Designing a minibinder against a DUF5615 family PIN-like protein

A proline stands out on a loop of the target, a DUF5615 family PIN-like protein from Alphaproteobacteria, with both helices of a 93-residue minibinder gathered around its ring. The rest of the site includes a helix faced with alanine, valine and arginine, a stretch of accessible backbone just before it, and a pair of aspartates.

Target sequence: MRFAIEACVPAQLAVALRAFGADVTLASGRPGMPDDEVLSGSVSRDRVLITSDKDFGELVFRDGKAAVGVVLIRFDIVFDVLADETAKRILALEGEGRGVFAVLERTSVRIRHMPG

Starting binder sequence: SRRERRELRSRIRAGLDLFREMFRRWRRRRRRGHHHHEEELRRELRNIYGSIEWLMRILRGKAEDADDESRRIIRRALRRLRRLKRRIERAMQ

Structure prediction before any mutation:
Amino acid sequence: MRFAIEACVPAQLAVALRAFGADVTLASGRPGMPDDEVLSGSVSRDRVLITSDKDFGELVFRDGKAAVGVVLIRFDIVFDVLADETAKRILALEGEGRGVFAVLERTSVRIRHMPG
Amino acid sequence: SRRERRELRSRIRAGLDLFREMFRRWRRRRRRGHHHHEEELRRELRNIYGSIEWLMRILRGKAEDADDESRRIIRRALRRLRRLKRRIERAMQ
């Protein structure tokens, strides 16, 4: 259960994941770091990337960039119930997000397997 | 209730450790950032602030029905979160 979480994702999700025993680190370094550097960093650390930036779909599927896994959050986590529920949904993914590009909406998920 | 106290301590630790890490990271990024990244940095700081408030609301809610031991745990956590929240408030100004 190894994740890298981007600054754009509400920190409540990271707190919930850590409370459930996941190993969660902060993705990225400097402000404005290109998305491909963020993605390659998560790969070098063997972590599923959690983000709310849809541009990672282009990097993986159009540009063919490698990924351990990507979880794309497409909704706001505004209450404590949503943070815990969302963490449980992520941990319930096959392989806990490894090998997939998962797009999480408020009540649904779309999953694509990584190319290759 | 022993299980509930374990879960309580786990969430407090996860939150405090993460929020401190995020604020430290935010300060490093601010030093390195160019002026056109200021909105990104401001959003990140608001995220930390809102997440602290979220955890404080959870802890206050749990204190209403908590035993004495759990209340002491919560009270200590709230003091730590409040100090961090004030540091972030100053950085937002």

All structures and changes in binding described here are computed; none is measured. Each variant makes substitutions in the parent, meaning the best binder so far, and is compared with it.

1. E40D shortens Glu40, on the binder's second helix, which lies against target Pro31 and hydrogen-bonds to the backbone of target Gly32. How would you characterise its impact on the bound state? Prediction: the bound state is greatly destabilised. No reliable pose emerges. Aspartate keeps the charge but is one carbon shorter, so it may fail to reach a loop that this parent relies on.

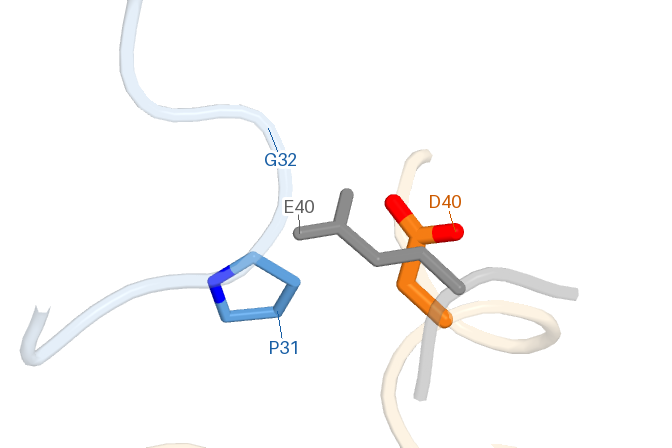
E40D beside target Pro31 and Gly32, with the old side chain in gray, the new one in orange and target residues in blue. The close-ups each come from a single predicted structure, whose polar contacts are dashed; the text goes by what most predictions agree on, which may be fewer bonds.

2. L18V and R25Q alter the first helix. Binder Leu18 rests on target Ala14, Val15 and Arg18, while binder Arg25 touches target Leu26 and hydrogen-bonds to the backbone of Ala27. Is this variant expected to bind more tightly than the parent? Prediction: yes, it binds more tightly. Val18 keeps the same partners, and Gln25 stays on Leu26 without the hydrogen bond. A compact side chain may fit better, or less positive charge may suit a site bearing arginines. Both substitutions are carried forward.

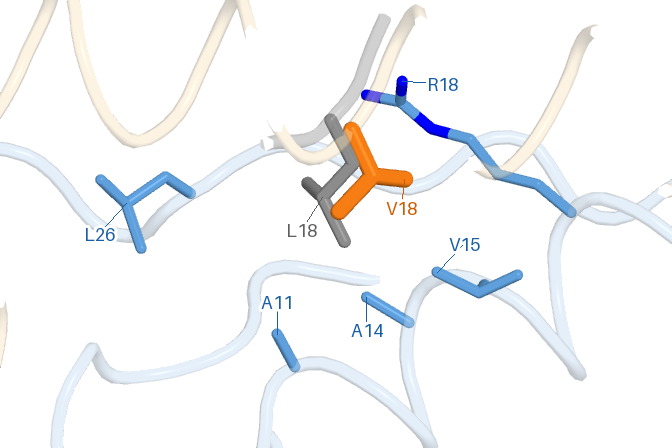
L18V among target Ala11, Ala14, Val15, Arg18 and Leu26.

3. F19L and E44K replace binder Phe19, which contacts target Val15, and binder Glu44, which contacts target Ala7. Is the pair harmful or helpful? Prediction: very harmful, apparently. The binder cannot be placed with confidence. Leucine offers less nonpolar surface, and lysine adds positive charge to an arginine-rich binder; either could be responsible.

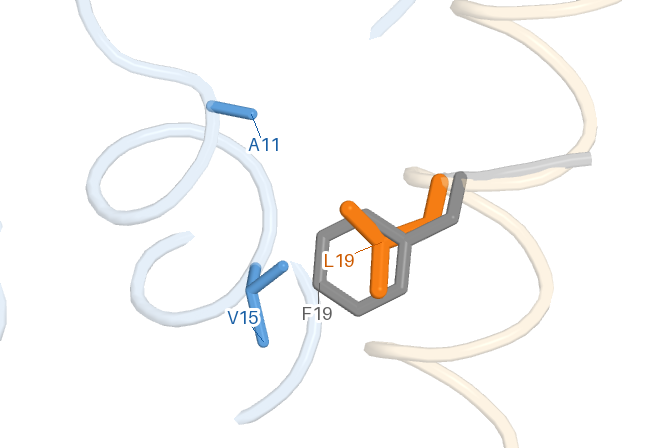
F19L near target Ala11 and Val15, with the variant laid onto the parent's pose.

4. S10H and E21W change binder Ser10, which grazes target Ala19, and binder Glu21, which forms a salt bridge with target Arg18. What happens to the bound state? Prediction: it is strongly destabilised. The pose becomes uncertain. Tryptophan cannot supply the negative charge that pairs with arginine, which is a likely cause, though the histidine may contribute.

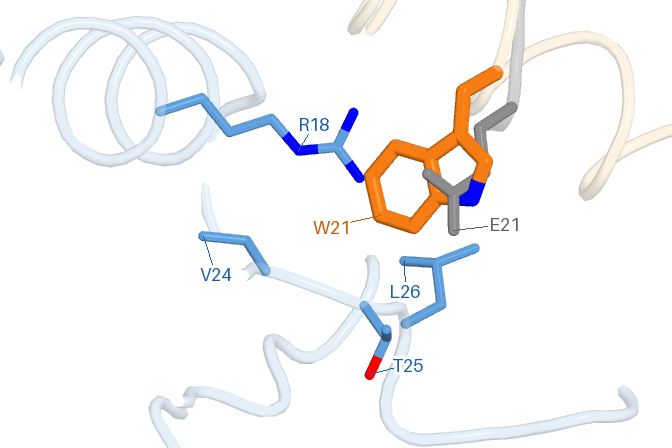
E21W near target Arg18, Val24, Thr25 and Leu26.

5. E21S removes the same bridging glutamate, while S51I replaces binder Ser51, which sits against target Ala11 and Gln12 and hydrogen-bonds to the latter. Does the modelled binding tighten? Prediction: no, it is much weaker. Again there is no dependable pose. Serine gives up the charge pairing, and a branched isoleucine may crowd the start of the target helix.

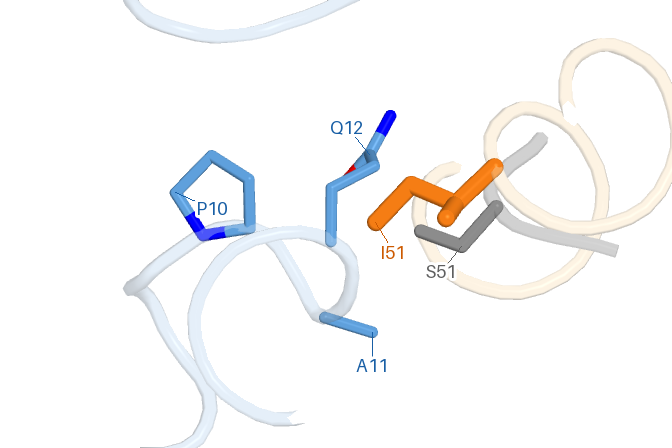
S51I by target Pro10, Ala11 and Gln12, with the variant superimposed on the parent's pose.

6. G33L adds a side chain at the end of the binder's first helix, where Gly33 only brushes target Pro31. Does it harm or help? Prediction: it helps greatly, apparently. Leu33 makes no lasting target contact in this model. Binder Gln25 gains contact with target Ser28, and binder Arg29 stops packing against target Gly29. These shifts hardly explain the gain; perhaps leucine, which favors helices more than glycine does, steadies the helix end. This variant becomes the parent.

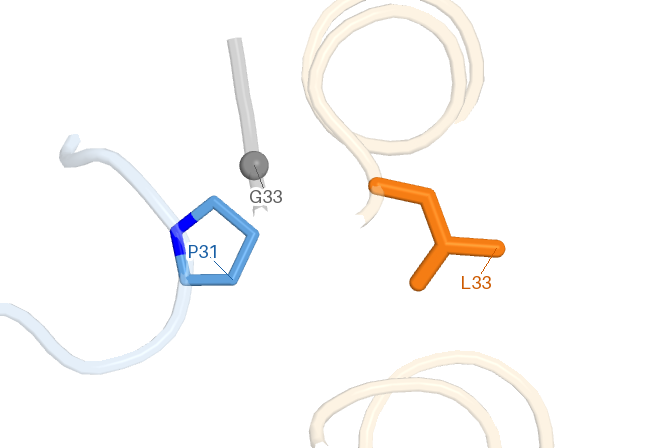
G33L next to target Pro31.

7. A14S and R57E affect binder Ala14, nestled against target Arg18 and Ala19, and binder Arg57, in marginal contact with target Phe79. How does the bound state respond? Prediction: it is severely destabilised. No convincing complex forms in the model. Serine puts a hydroxyl into a close packing site, and glutamate may be repelled by nearby target Asp80. The effects cannot be separated.

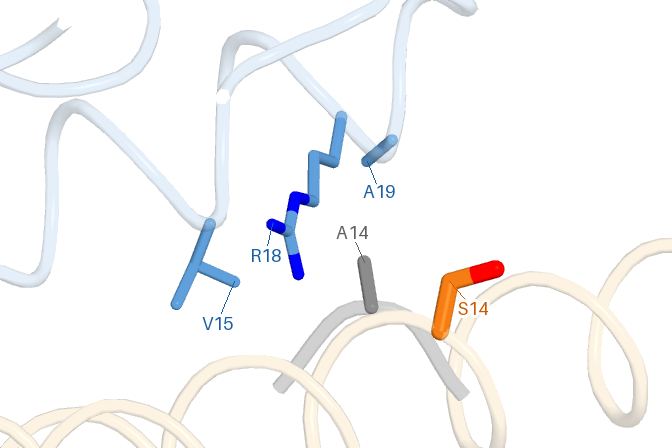
A14S near target Val15, Arg18 and Ala19, with the variant overlaid on the parent's pose.

8. E21R and R29F replace binder Glu21, which pairs with target Arg18 and touches Leu26, and binder Arg29, which leans on target Pro31. Is tighter binding expected? Prediction: no, binding is far weaker. The placement is unreliable. Arginine facing arginine plausibly turns attraction into repulsion. Every variant so far that removes Glu21 fares badly, although each carries a second substitution.

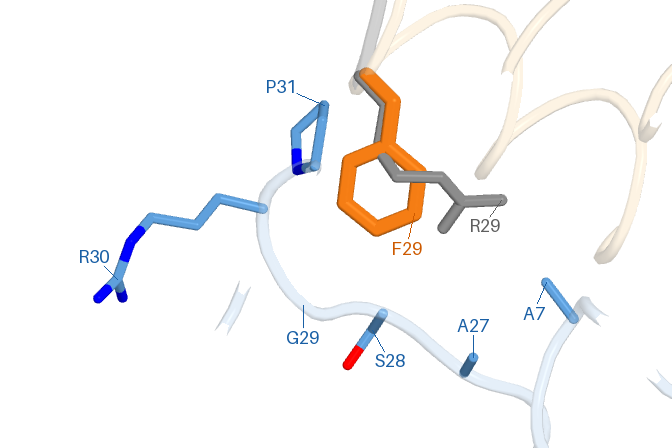
R29F near target Ala7 and the loop from Ala27 to Pro31, with the variant laid onto the parent's pose.

9. R11M and H37D replace binder Arg11, salt-bridged to target Asp84, and His37, which reaches target Pro31 from the loop between the binder's helices. Are they harmful or helpful? Prediction: harmful, apparently. Met11 only skims target Val15 and Ala19, and Asp37 has no stable target contact, though binder Phe19 gains target Ala11. Losing either the salt bridge or the ring against the proline could account for this.

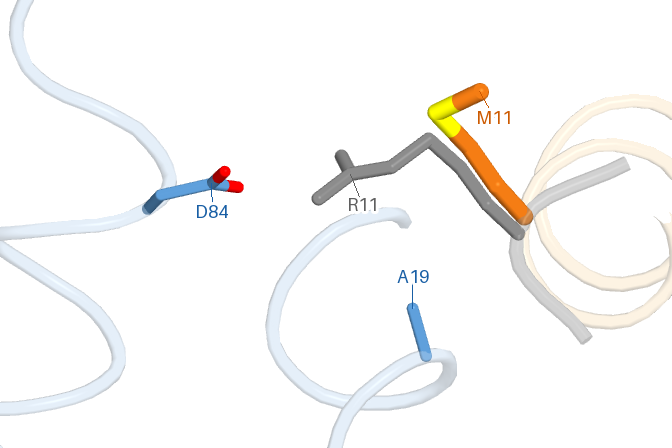
R11M near target Ala19 and Asp84.

10. H37F swaps the binder histidine on target Pro31 for a larger, nonpolar ring. What is its impact on the bound state? Prediction: the bound state is greatly destabilised. Phe37 touches both Pro31 and Gly32 of the target, but binder Asn47 loses its hydrogen bonds to the backbone of target Ala7 and Val9, along with its packing on Pro10. In this parent, the local gain seems to come at the cost of a more valuable attachment elsewhere.

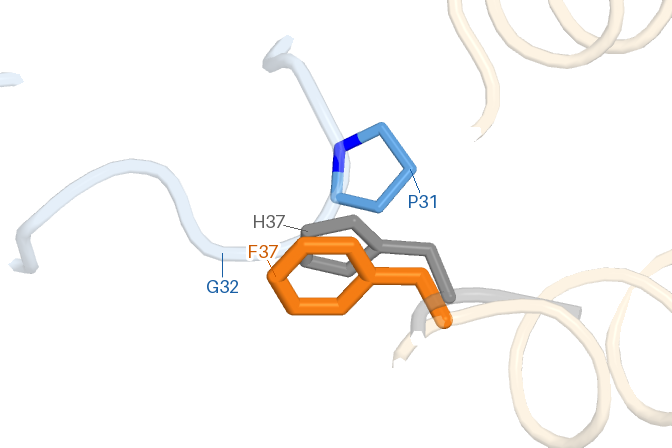
H37F against target Pro31 and Gly32.

11. R3E reverses a charge near the start of the binder's first helix, where Arg3 has no persistent contact with the target. Is the variant predicted to bind more tightly? Prediction: no, binding is weaker. Glu3 also stays clear of the target, so the contacts do not explain the loss. An effect on the binder's own helix or overall charge is possible.

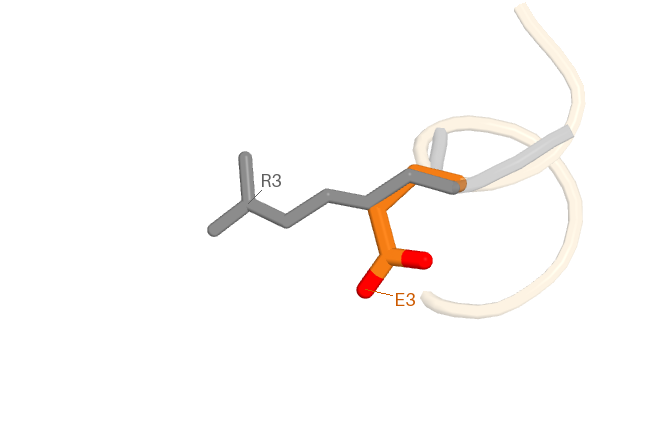
R3E, with no target residue close enough to be drawn.

12. R32D and E40D change binder Arg32, which grazes target Arg30, and binder Glu40, now only lightly touching target Pro31 and Gly32. Do they harm or help? Prediction: neither, apparently, and the parent stays. Neither aspartate holds a target contact, and binder Ser10 and Ala14 lose their hold on target Ala19. Compare variant 1: E40D may cost less now that Glu40 is only loosely engaged, or R32D may offset it.

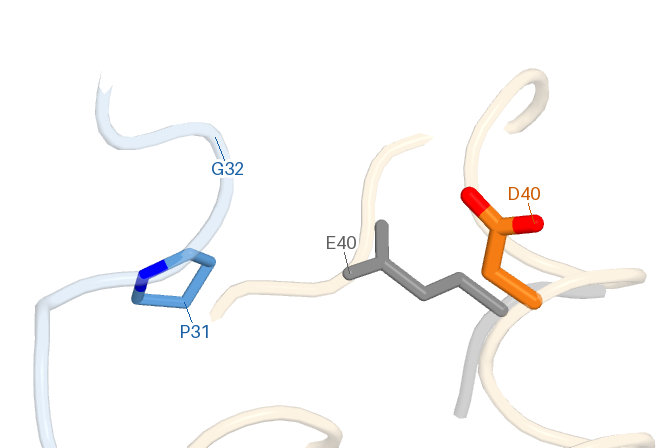
E40D near target Pro31 and Gly32.

13. R29E and S51N replace binder Arg29, on target Pro31, and binder Ser51, which contacts target Ala11 and hydrogen-bonds to Gln12. How would you describe the effect on the bound state? Prediction: it is destabilised. Glu29 leaves the proline and merely brushes target Gly29 and Arg30. Asn51 keeps the hydrogen bond but loses the packing. Binder Gln25, His37 and Glu44 also lose contact with target Ser28, Pro31 and Ala7, respectively, suggesting a looser fit around the loop.

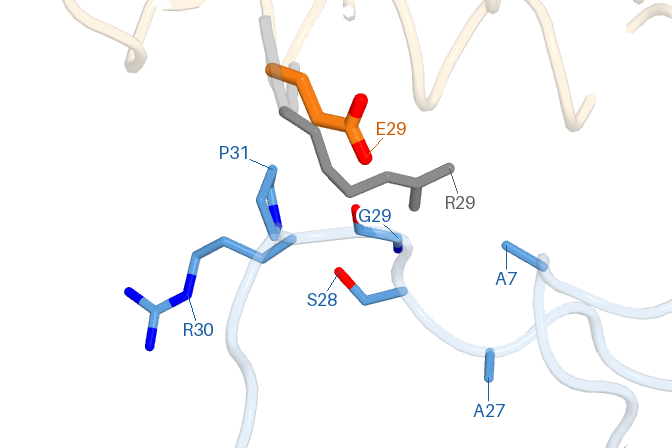
R29E near target Ala7 and the loop from Ala27 to Pro31.

14. R11N and E44M remove binder Arg11, the partner of target Asp84, and binder Glu44, which rests on target Ala7. Is the computed binding tighter than the parent's? Prediction: no, it is much weaker. No trustworthy pose is found. Asparagine is short, uncharged and a poor helix former, and methionine removes another charge, but the cause remains unresolved.

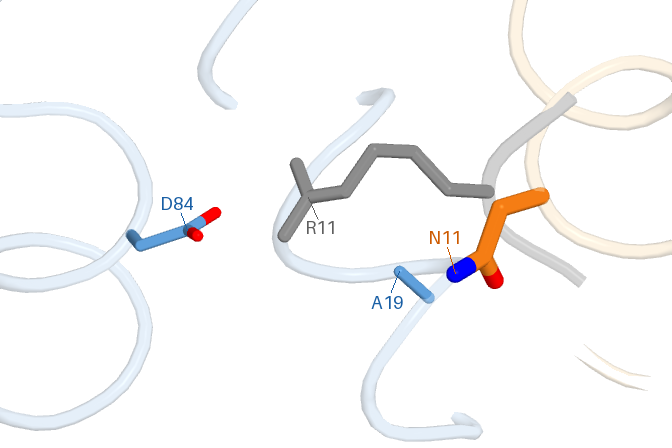
R11N near target Ala19 and Asp84.

15. R29Y and S51G return to binder Arg29, against target Pro31, and binder Ser51, against target Ala11 and Gln12. Is this pair harmful or helpful? Prediction: very helpful, apparently. Tyr29 lies along target Gly29, Arg30 and Pro31 and hydrogen-bonds to the Gly29 backbone, while Gly51 makes only faint contact. Binder Phe19 gains target Ala11, binder Leu41 gains target Pro31, and binder Trp54 moves its hydrogen bond from the backbone of target Phe79 to that of Asp80. Binder Glu21 and Gln25 lose contact with target Leu26 and Ser28, respectively. Tyrosine's ring and hydroxyl plausibly suit the loop, and glycine may let the helix settle closer, but neither earns the credit alone. Both pass into the new parent.

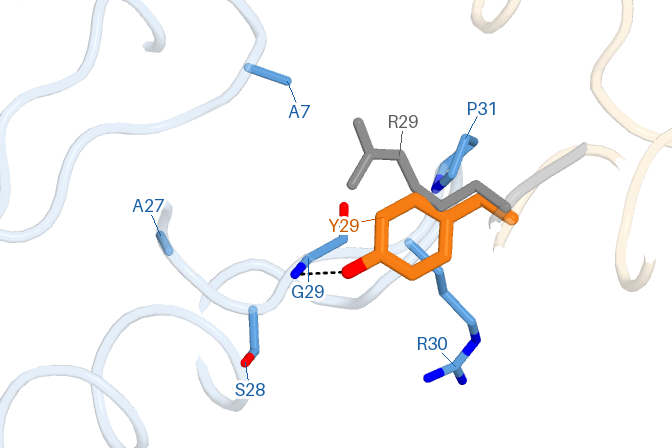
R29Y beside target Ala7 and the loop from Ala27 to Pro31.

16. A14L enlarges binder Ala14, against target Arg18 and Ala19, and L41V shortens binder Leu41, against target Pro31. What becomes of the bound state? Prediction: it is strongly destabilised. Both positions keep their partners, and binder His37 and Glu40 gain contact with target Gly32. However, binder Tyr29 loses its hydrogen bond, and binder Asn47 trades its bonds to the backbone of target Val9 and Ala11 for bonding to Cys8. The altered sizes probably shift the binder out of register.

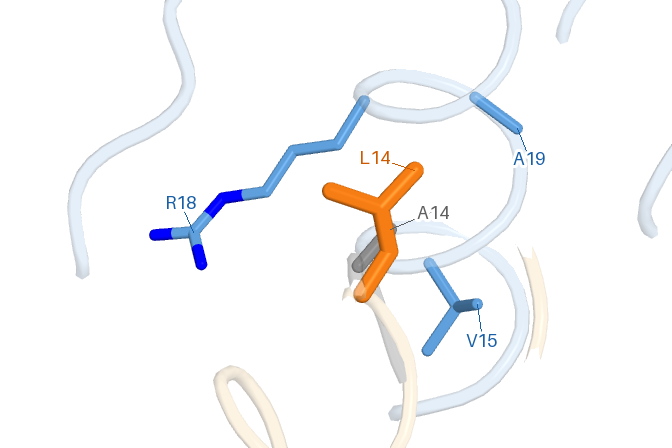
A14L against target Val15, Arg18 and Ala19.

17. H37F and E44M together replace binder His37, on target Pro31, and binder Glu44, on target Ala7. Is this variant expected to bind more tightly? Prediction: no, binding is essentially unchanged, and the parent stays. Phe37 covers target Pro31 and Gly32, while Met44 lightly touches Ala7 and Pro31. Binder Gln25 gains a hydrogen bond to the backbone of target Ala27. Unlike in variant 10, binder Asn47 keeps its hydrogen bonds, and it adds packing on target Ala11, which may be why phenylalanine is tolerated here.

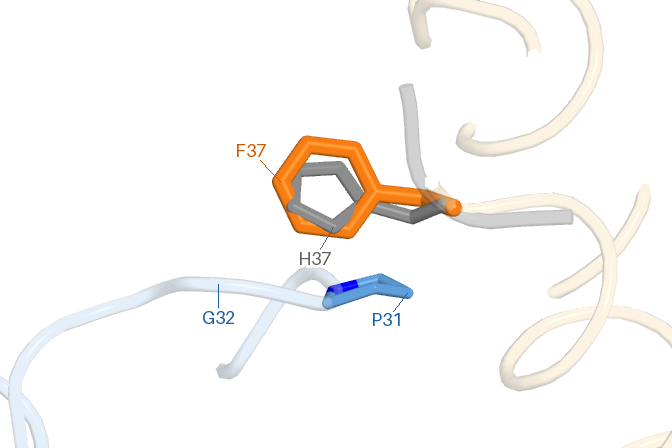
H37F beside target Pro31 and Gly32.

18. A14V and N47L replace binder Ala14, against target Arg18 and Ala19, and binder Asn47, which touches target Pro10 and hydrogen-bonds to the backbone of Ala7, Val9 and Ala11. Do they harm or help? Prediction: they do great harm, apparently. Val14 adds contact with target Val15, but Leu47 touches only target Cys8. Binder Trp54 and Arg57 lose their hydrogen bond and salt bridge, respectively, to target Asp80. Leucine resembles asparagine in size but lacks the amide needed to bond to backbone, a likely cause, though Val14 may share the blame.

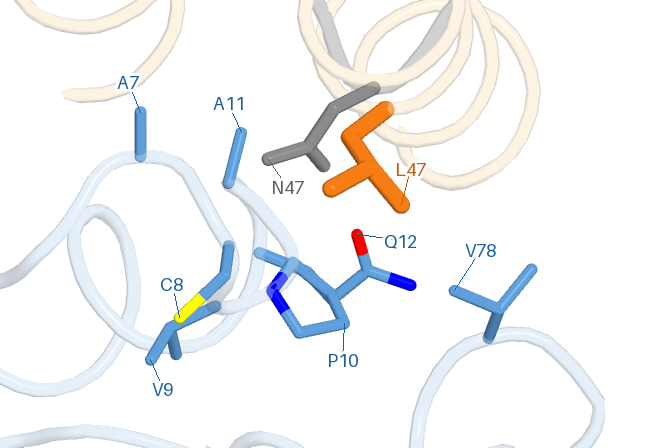
N47L near the target stretch from Ala7 to Gln12, and Val78.

19. R11M, on its own, replaces the binder arginine that pairs with target Asp84. How would you characterise its impact on the bound state? Prediction: the bound state is essentially unaltered, and the parent stays. Met11 loses the salt bridge and just grazes target Val15 and Ala19. The bridge therefore seems dispensable here, hinting that H37D drives the loss in variant 9, although that parent differs.

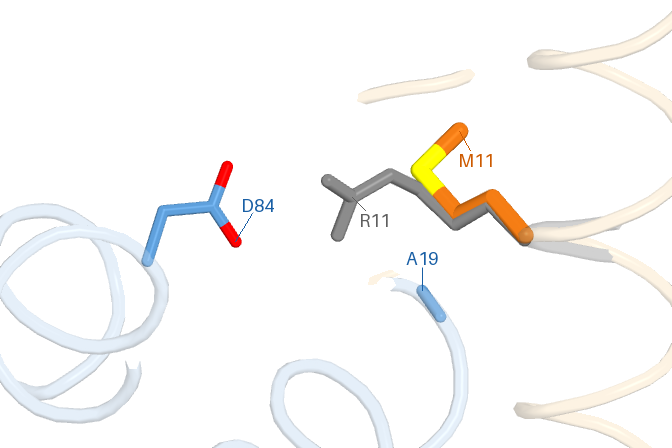
R11M by target Ala19 and Asp84.

The best design overall is variant 15, which carries L18V, R25Q, R29Y, G33L and S51G. It has a confidently modelled interface and is predicted to bind far better than the starting design.

Final binder sequence: SRRERRELRSRIRAGLDVFREMFRQWRRYRRRLHHHHEEELRRELRNIYGGIEWLMRILRGKAEDADDESRRIIRRALRRLRRLKRRIERAMQ

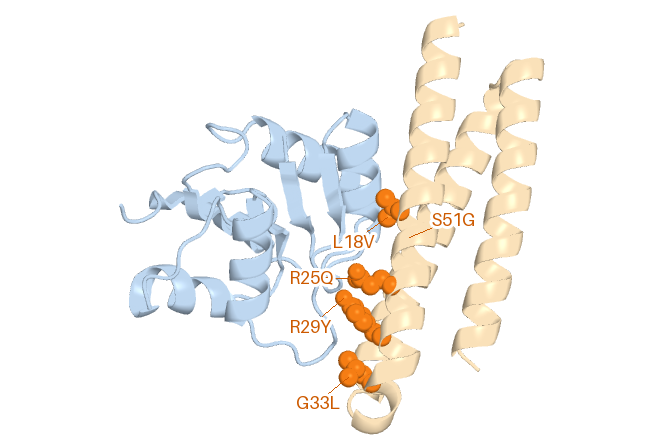
The whole final complex, with the target in pale blue, the binder in pale orange and side chains that differ from the start as orange spheres.

What does this target want from a binder? The predictions favor enclosing target Pro31, here with binder Tyr29, Leu33, His37, Glu40 and Leu41, including a ring at position 29 that can also hydrogen-bond to the loop. They favor an amide at binder position 47 for the backbone from target Ala7 to Ala11, since every posed variant that loses those bonds fares much worse. Along the target helix, the best model uses nonpolar binder Ala14, Val18, Phe19 and Met22, leaves room at Gly51, and places Trp54 across target Gln12, Val15, Asp80 and Ala83. Binder Glu21 opposite target Arg18 appears worth keeping, and binder Arg57 complements target Asp80, whereas the salt bridge from binder Arg11 looks optional.

The predictions argue against removing the acid at binder position 21, enlarging positions 14 or 51, or putting an acid at 29 or 37, though all these lessons come from paired substitutions. They also discourage adding bulk near the proline when it pulls binder Asn47 away from the target backbone.